# Mutating a nanobody against a bacterial antibiotic biosynthesis monooxygenase

The target is a bacterial antibiotic biosynthesis monooxygenase.

Target sequence: MIHVTATAYIVKGRRQEFIREFNANIPNVLTEKGCIQYIPTVDLVSGIERQIPPEEDTVVIIEQWKTIEDLEKHLVAPHMLEYRERVKDLVRSAELRITTSQLNSENA

Starting nanobody, numbered sequentially along the chain: QVQLVESGGGLVQAGGSLRLSCAASGSSSKPLVMGWYRQAPGKQRELVAAITLLGYIDYADSVKGRFTLSRDNAKNTVYLQMNSLKPEDTAVYYCNVLERRDYWGQGTQVTVSS

Computed backbone of the complex, before any changes:
Amino acid sequence: MIHVTATAYIVKGRRQEFIREFNANIPNVLTEKGCIQYIPTVDLVSGIERQIPPEEDTVVIIEQWKTIEDLEKHLVAPHMLEYRERVKDLVRSAELRITTSQLNSENA
Amino acid sequence: QVQLVESGGGLVQAGGSLRLSCAASGSSSKPLVMGWYRQAPGKQRELVAAITLLGYIDYADSVKGRFTLSRDNAKNTVYLQMNSLKPEDTAVYYCNVLERRDYWGQGTQVTVSS
Repeated sequence: MIHVTATAYIVKGRRQEFIREFNANIPNVLTEKGCIQYIPTVDLVSGIERQIPPEEDTVVIIEQWKTIEDLEKHLVAPHMLEYRERVKDLVRSAELRITTSQLNSENA
Repeated sequence: QVQLVESGGGLVQAGGSLRLSCAASGSSSKPLVMGWYRQAPGKQRELVAAITLLGYIDYADSVKGRFTLSRDNAKNTVYLQMNSLKPEDTAVYYCNVLERRDYWGQGTQVTVSS
């Protein structure tokens, strides 16, 4: 079980455009083998002191994949290339945090 | 900042072979994906083959068994060995590198004559 937090840093003022393009691709991603979760999120202003300061120009994608191989197949999928082309001028940069479940770690 | 240098295209007879190479320079990190796409006149660009940093390779069904993709992570270079070429393989072949964003080569023409 692979968990991904993908942080996209968006060009100022264009976050809703990005989310629209992202949402348009979600049906394609949800048909991929091993895709369990694929959700765009934005910072919520919570008032909780330990929260990293909320940012207007950031989208955090919350992902879950059955295996690392499924995630790698996702990266090369044709609909992902099409999506990246549509958003190329909306995204300044992105970074991934890839973690593996430690729930019942003796089963990992 | 990533620059792509493509080589290896050309004219070849059906059944022949070509080897394409693409070197990525100016990157401070290893690309997540390197690969080749192609576009024939009047058609959409399609995947030919792509290889991930961890070594997963995806081939288009039309090239499986004939084309072999490999990458040299030390040189940030991807190679496409194209064997048993068919006229249907005629297209402009574009190197693609995914680092922080997608980078594209200028394209190299591959022409397969009967």

All structures and effects described here come from a structural model, so they are plausible predictions that no experiment has verified.

## CDR3 and CDR2 along the target's helices

D102G seems to diminish predicted affinity sharply. In the starting design, Asp102 in CDR3 forms a salt bridge with the target's Arg84, and the mutant has no reliable pose. Glycine removes the charge and loosens the backbone, and either could be responsible.

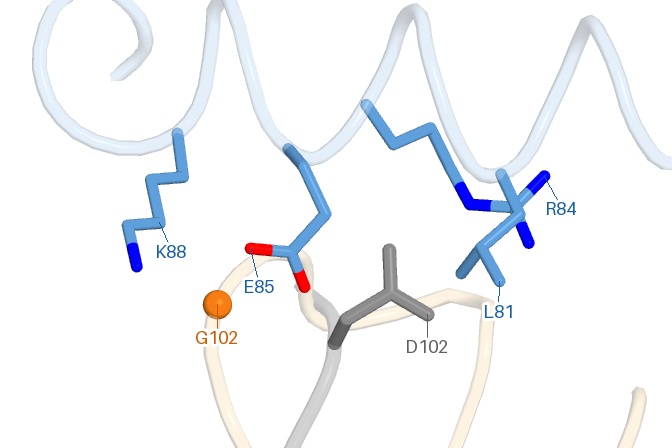
D102G laid onto the earlier pose near target Leu81, Arg84, Glu85 and Lys88, with the old side chain in gray, the new in orange and the target in blue. These views use one predicted model apiece and draw its polar contacts as dashes; only those that persist from model to model count as bonds in the text.

For this binder, Y56H+R101Q is predicted to hinder binding. Tyr56 in CDR2 lies against the target's Glu72, Lys73 and Val76, while Arg101 in CDR3 only grazes its Lys88. The mutant cannot be placed with confidence. Histidine's smaller, more polar ring may cover that patch poorly, though the two mutations cannot be separated.

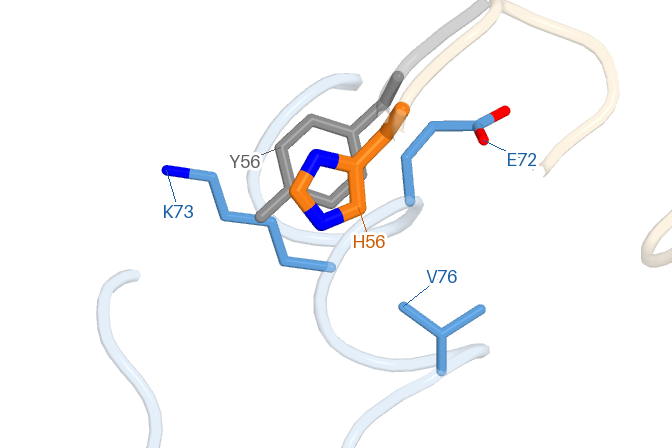
Y56H beside target Glu72, Lys73 and Val76.

Against the best design so far, the D58E+D102T mutant wins on predicted affinity and is carried forward. Glu58 in CDR2 rests on the target's Val76 as aspartate did, while Thr102 gives up the Arg84 salt bridge, so that bridge is evidently dispensable. Elsewhere, the binder's Arg100 gains a salt bridge with target Glu95, Leu32 reaches target Leu75, and Leu47 meets target Leu81 as Trp104 leaves it. This rearrangement may explain the gain.

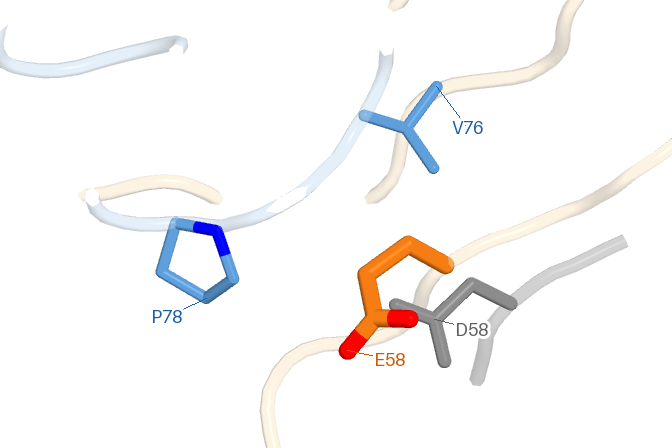
D58E beside target Val76 and Pro78.

Carrying L98Q+R101T, the binder is expected to attach less firmly. In CDR3, Leu98 packs against the target's Arg84, and glutamine hydrogen-bonds to it instead. Position 101 merely brushes the target before and after. An exposed hydrogen bond competes with water, so it may be a poor trade for nonpolar packing.

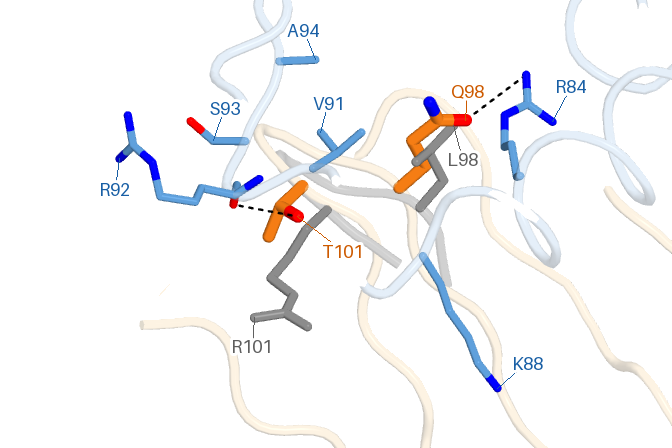
L98Q+R101T with target Arg84, Lys88 and Val91 through Ala94.

## CDR2 around the target's Glu72

L54F+Y56P seems to cut predicted affinity severely. The binder's Leu54 sits on target Glu72, and Tyr56 spans Glu72, Lys73 and Val76. No convincing pose emerges for the mutant. Proline removes a broad ring and constrains the backbone, while phenylalanine adds bulk, and either could upset the loop.

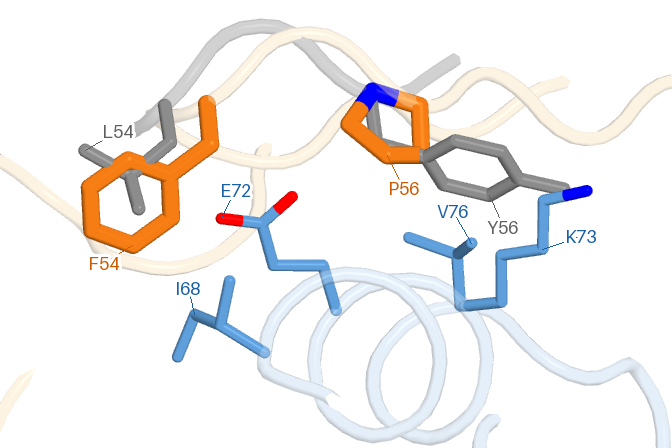
L54F+Y56P with target Ile68, Glu72, Lys73 and Val76.

For this binder, T52S+Y56F helps modelled binding, and it becomes the best design so far. Ser52 keeps threonine's hydrogen bond and packing with the target's Glu72. Phe56, with no hydroxyl, shifts from target Val76 toward Glu69 while staying on Glu72 and Lys73, whose aliphatic stems can support a ring.

The backbone of the binder's Leu53 now also hydrogen-bonds to Glu72. Its Val33 gains target Leu75 and its Ala50 moves from Val76 to Leu81, while Leu32 and Tyr37 lose their packing. The two small trims may let CDR2 settle more snugly.

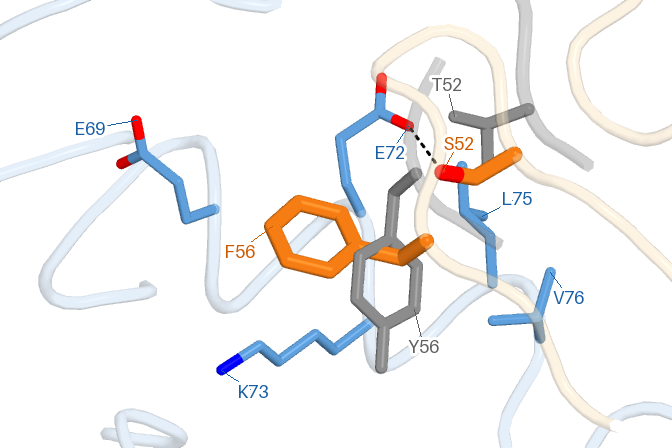
T52S+Y56F with target Glu69, Glu72, Lys73, Leu75 and Val76.

Against this new best, the L54Y mutant loses heavily on predicted affinity. Leu54 now nestles against the target's Ile68 and Glu72, and its backbone hydrogen-bonds to Glu72. With tyrosine the placement becomes uncertain, suggesting that a long, rigid ring fits badly here.

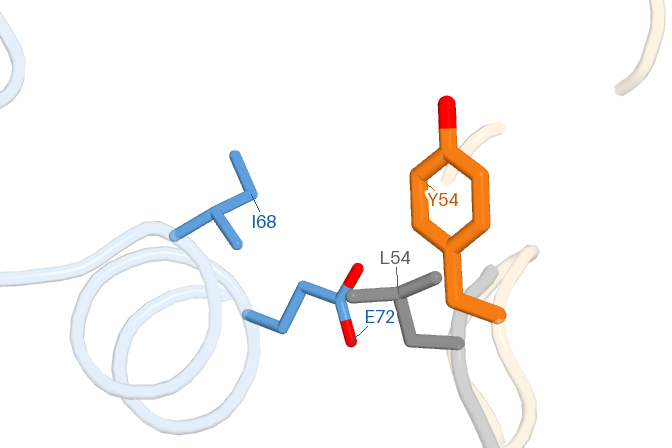
L54Y beside target Ile68 and Glu72.

Carrying L54F alone, the binder is expected to attach much less firmly. Phe54 still touches the target's Glu72, but loses leucine's Ile68 contact and backbone hydrogen bond. The binder's Ser52 and Leu53 lose their bonds to Glu72 too, and a new one from its Tyr37 to the backbone of target Leu81 does not compensate. Ring shape, rather than tyrosine's hydroxyl, is probably the trouble.

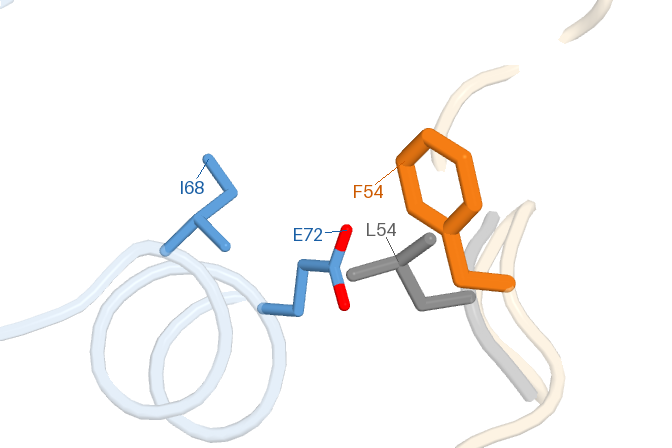
L54F beside target Ile68 and Glu72.

S52N+E58Q seems to weaken predicted affinity greatly. Ser52 hydrogen-bonds to the target's Glu72, and Glu58 by now rests on its Pro78 and Leu81. The mutant finds no dependable pose. Asparagine may be too large to stand in for a short hydroxyl, though the lost charge at 58 could also matter.

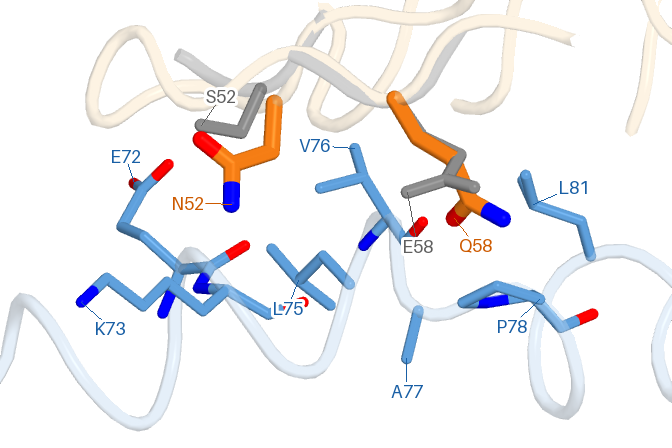
S52N+E58Q laid onto the earlier pose, with target Glu72, Lys73, Leu75 through Pro78, and Leu81.

For this binder, I51D+S52R badly hinders modelled binding, leaving the pose unresolved. Ile51 hardly reaches the target's Val76, but this position usually faces the nanobody's core, where a charge is costly. Arginine could in principle pair with target Glu72, yet may not fit where serine makes its hydrogen bond.

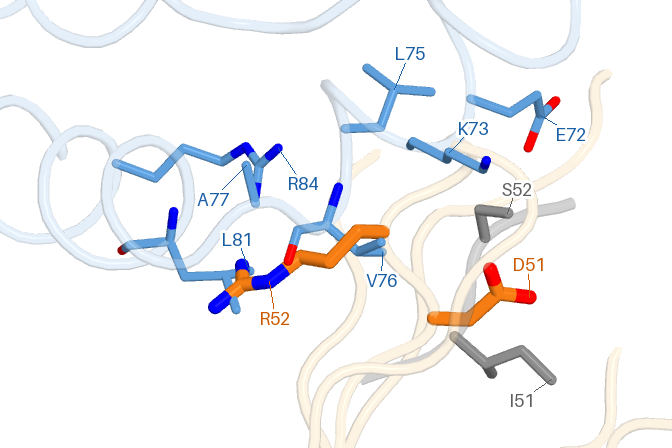
I51D+S52R laid onto the earlier pose, with target Glu72, Lys73, Leu75 through Ala77, Leu81 and Arg84.

Against the best design so far, the S52N+L54F mutant falls far behind on predicted affinity. Both original residues hydrogen-bond to the target's Glu72, and the mutant cannot be positioned reliably. L54F was very costly alone, so this says little about asparagine.

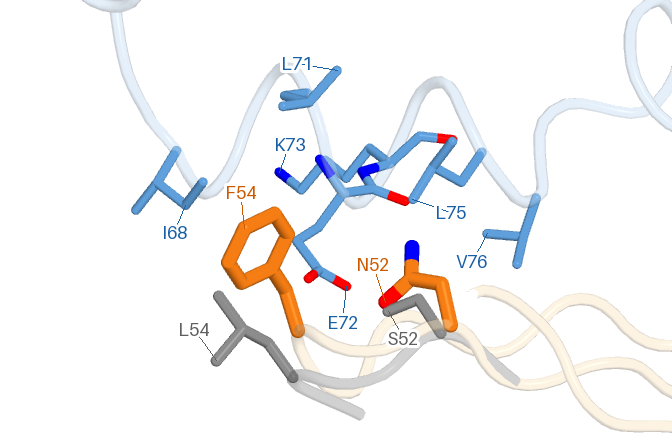
S52N+L54F laid onto the earlier pose, with target Ile68, Leu71 through Lys73, Leu75 and Val76.

## CDR1 and the contacts on either side

Carrying L32F+R100N, the binder is expected to hold on far less firmly, with no clear pose. Leu32 in CDR1 only skims the target's Leu75 and Leu96. Arg100 in CDR3 makes a backbone-to-backbone hydrogen bond with target Ala94, and packs and forms a salt bridge with Glu95. Short, neutral asparagine cannot supply that bridge, and phenylalanine may add crowding.

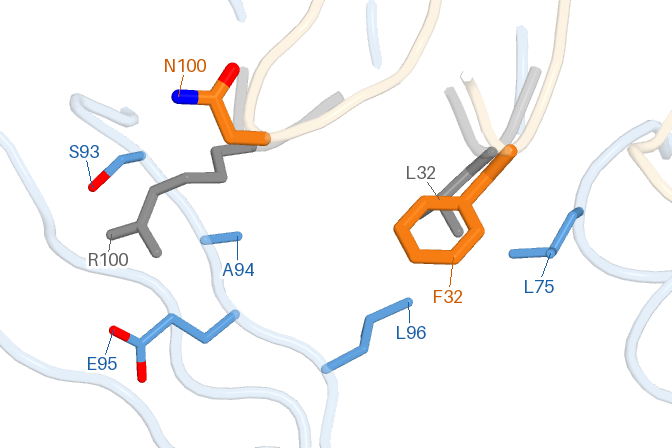
L32F+R100N with target Leu75 and Ser93 through Leu96.

L32N+F56V seems to lower predicted affinity steeply. Asn32 makes no consistent contact where leucine made faint ones. Val56 keeps the target's Glu72 and Lys73 but no longer reaches Glu69. Nearby, the binder loses Ser52's packing and Leu53's hydrogen bond with Glu72, along with Leu54's contact with Ile68. The ring at 56 may brace the whole loop, although Asn32 could share the blame.

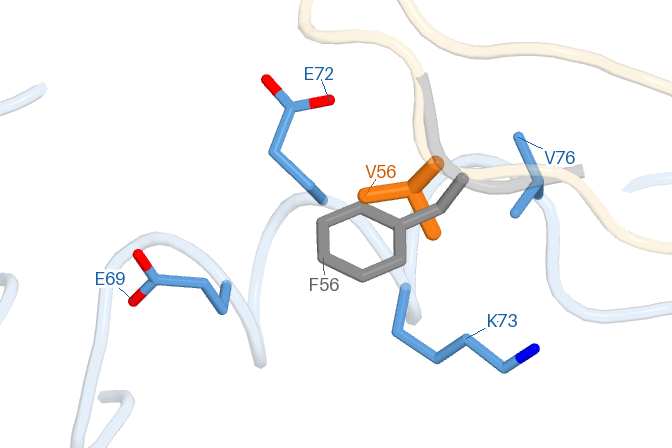
F56V beside target Glu69, Glu72, Lys73 and Val76.

## The CDR2 turn and the CDR3 strand contact

For this binder, L53V+L54E is predicted to hinder binding severely. Both leucines offer backbone hydrogen bonds to the target's Glu72, and Leu54 also packs on Ile68. The mutant's placement is unreliable. Glutamate at 54 would put like charges side by side, and valine's branching may strain the turn.

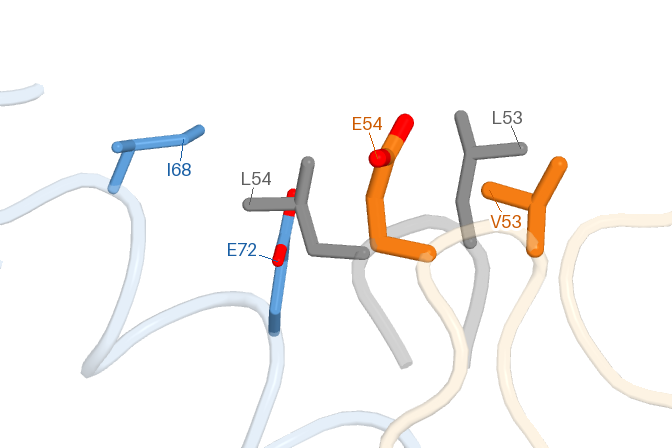
L53V+L54E beside target Ile68 and Glu72.

Against the best design so far, the I51T+S52R mutant loses by a wide margin on predicted affinity. It replaces Ile51, barely in reach of target Val76, and Ser52, bonded to target Glu72, and yields no trustworthy pose. A milder change at 51 does not rescue Arg52, which casts suspicion on the arginine without isolating it.

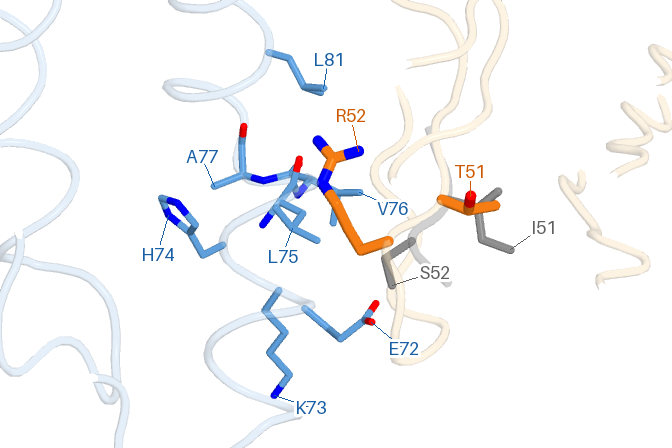
I51T+S52R laid onto the earlier pose, with target Glu72 through Ala77 and Leu81.

Carrying R101H, the binder is expected to attach about as firmly, and the mutation is not kept. Arg101 lightly touches the target's Arg92 and Ser93, whereas histidine hydrogen-bonds to the Arg92 backbone and packs on Ser93. The closer contacts bring no clear benefit.

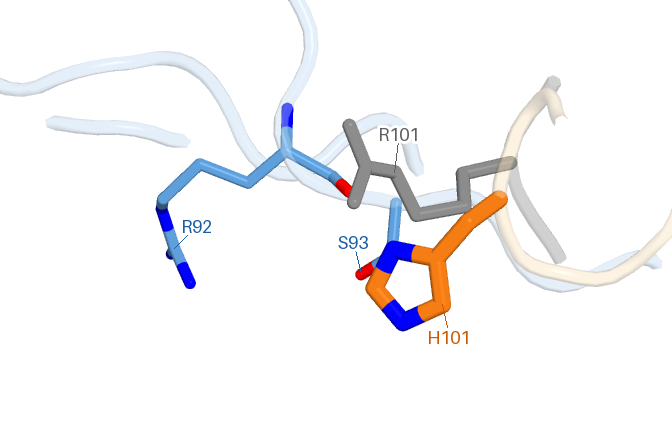
R101H beside target Arg92 and Ser93.

L53F+L54N seems to diminish predicted affinity. Asn54 hydrogen-bonds to the target's Glu72 and packs on it, but gives up Ile68. Phe53 loses leucine's backbone bond, and the binder's Ser52 also comes away from Glu72, while its Arg101 gains packing on target Arg92. One polar side chain apparently cannot replace the loop's coordinated grip.

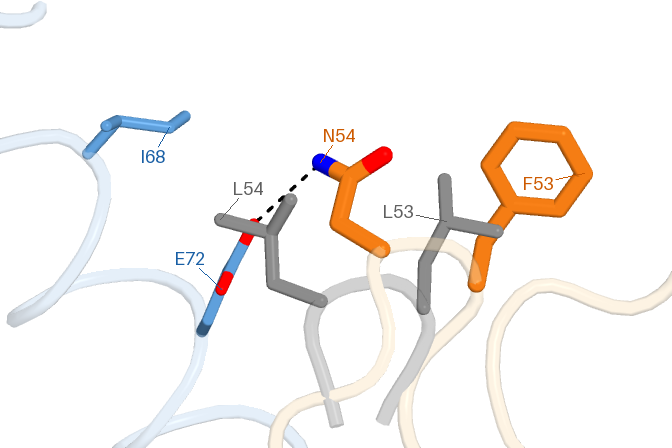
L53F+L54N beside target Ile68 and Glu72.

For this binder, L53R helps modelled binding and is carried forward. Arg53 preserves the backbone hydrogen bond to the target's Glu72 and adds a salt bridge to the same residue, while the binder's Arg101 gains packing on target Ser93. The likely advantage is a complementary charge that leaves the existing bonds in place.

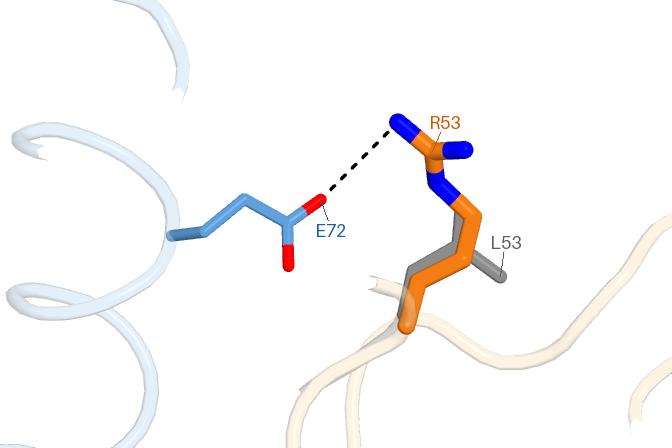
L53R beside target Glu72.

## The whole interface

The best design overall combines T52S+L53R+Y56F+D58E+D102T. It is predicted to bind far better than the start, with moderate confidence in the modelled interface.

Final sequence: QVQLVESGGGLVQAGGSLRLSCAASGSSSKPLVMGWYRQAPGKQRELVAAISRLGFIEYADSVKGRFTLSRDNAKNTVYLQMNSLKPEDTAVYYCNVLERRTYWGQGTQVTVSS

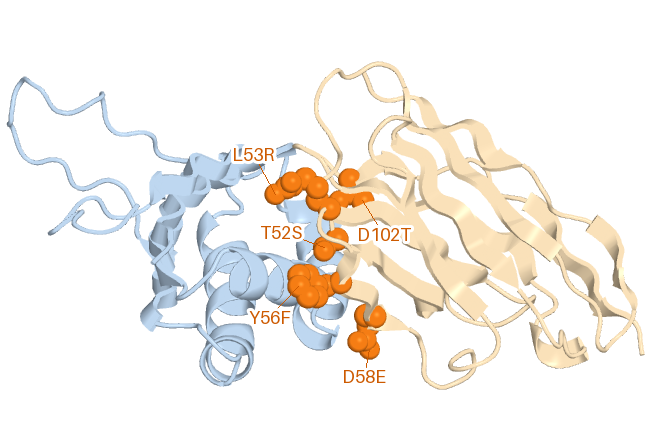
The final complex, with the target in pale blue, the binder in pale orange and side chains that differ from the start as orange spheres.

The predictions favor a binder that surrounds the target's Glu72 with CDR2: a small hydroxyl at 52, arginine at 53, and backbone hydrogen bonds from 53 and 54. Leucine at 54 covers target Ile68, and phenylalanine at 56 lies across Glu69, Glu72 and Lys73.

Further along, the target's Leu75, Val76, Pro78 and Leu81 offer a nonpolar surface for the binder's Val33, Leu47, Ala50 and the stem of Glu58. In CDR3, the predictions favor keeping Leu98 on target Arg84 and Arg100 at Ala94 and Glu95. Position 101 accepts arginine or histidine, and 102 needs no salt bridge, although glycine there fares badly.

The clearest thing to avoid is an aromatic ring at 54. Larger residues at 52, polar ones at 51, an acid at 54 and smaller residues at 56 also look unfavorable, though each was tested only alongside another mutation.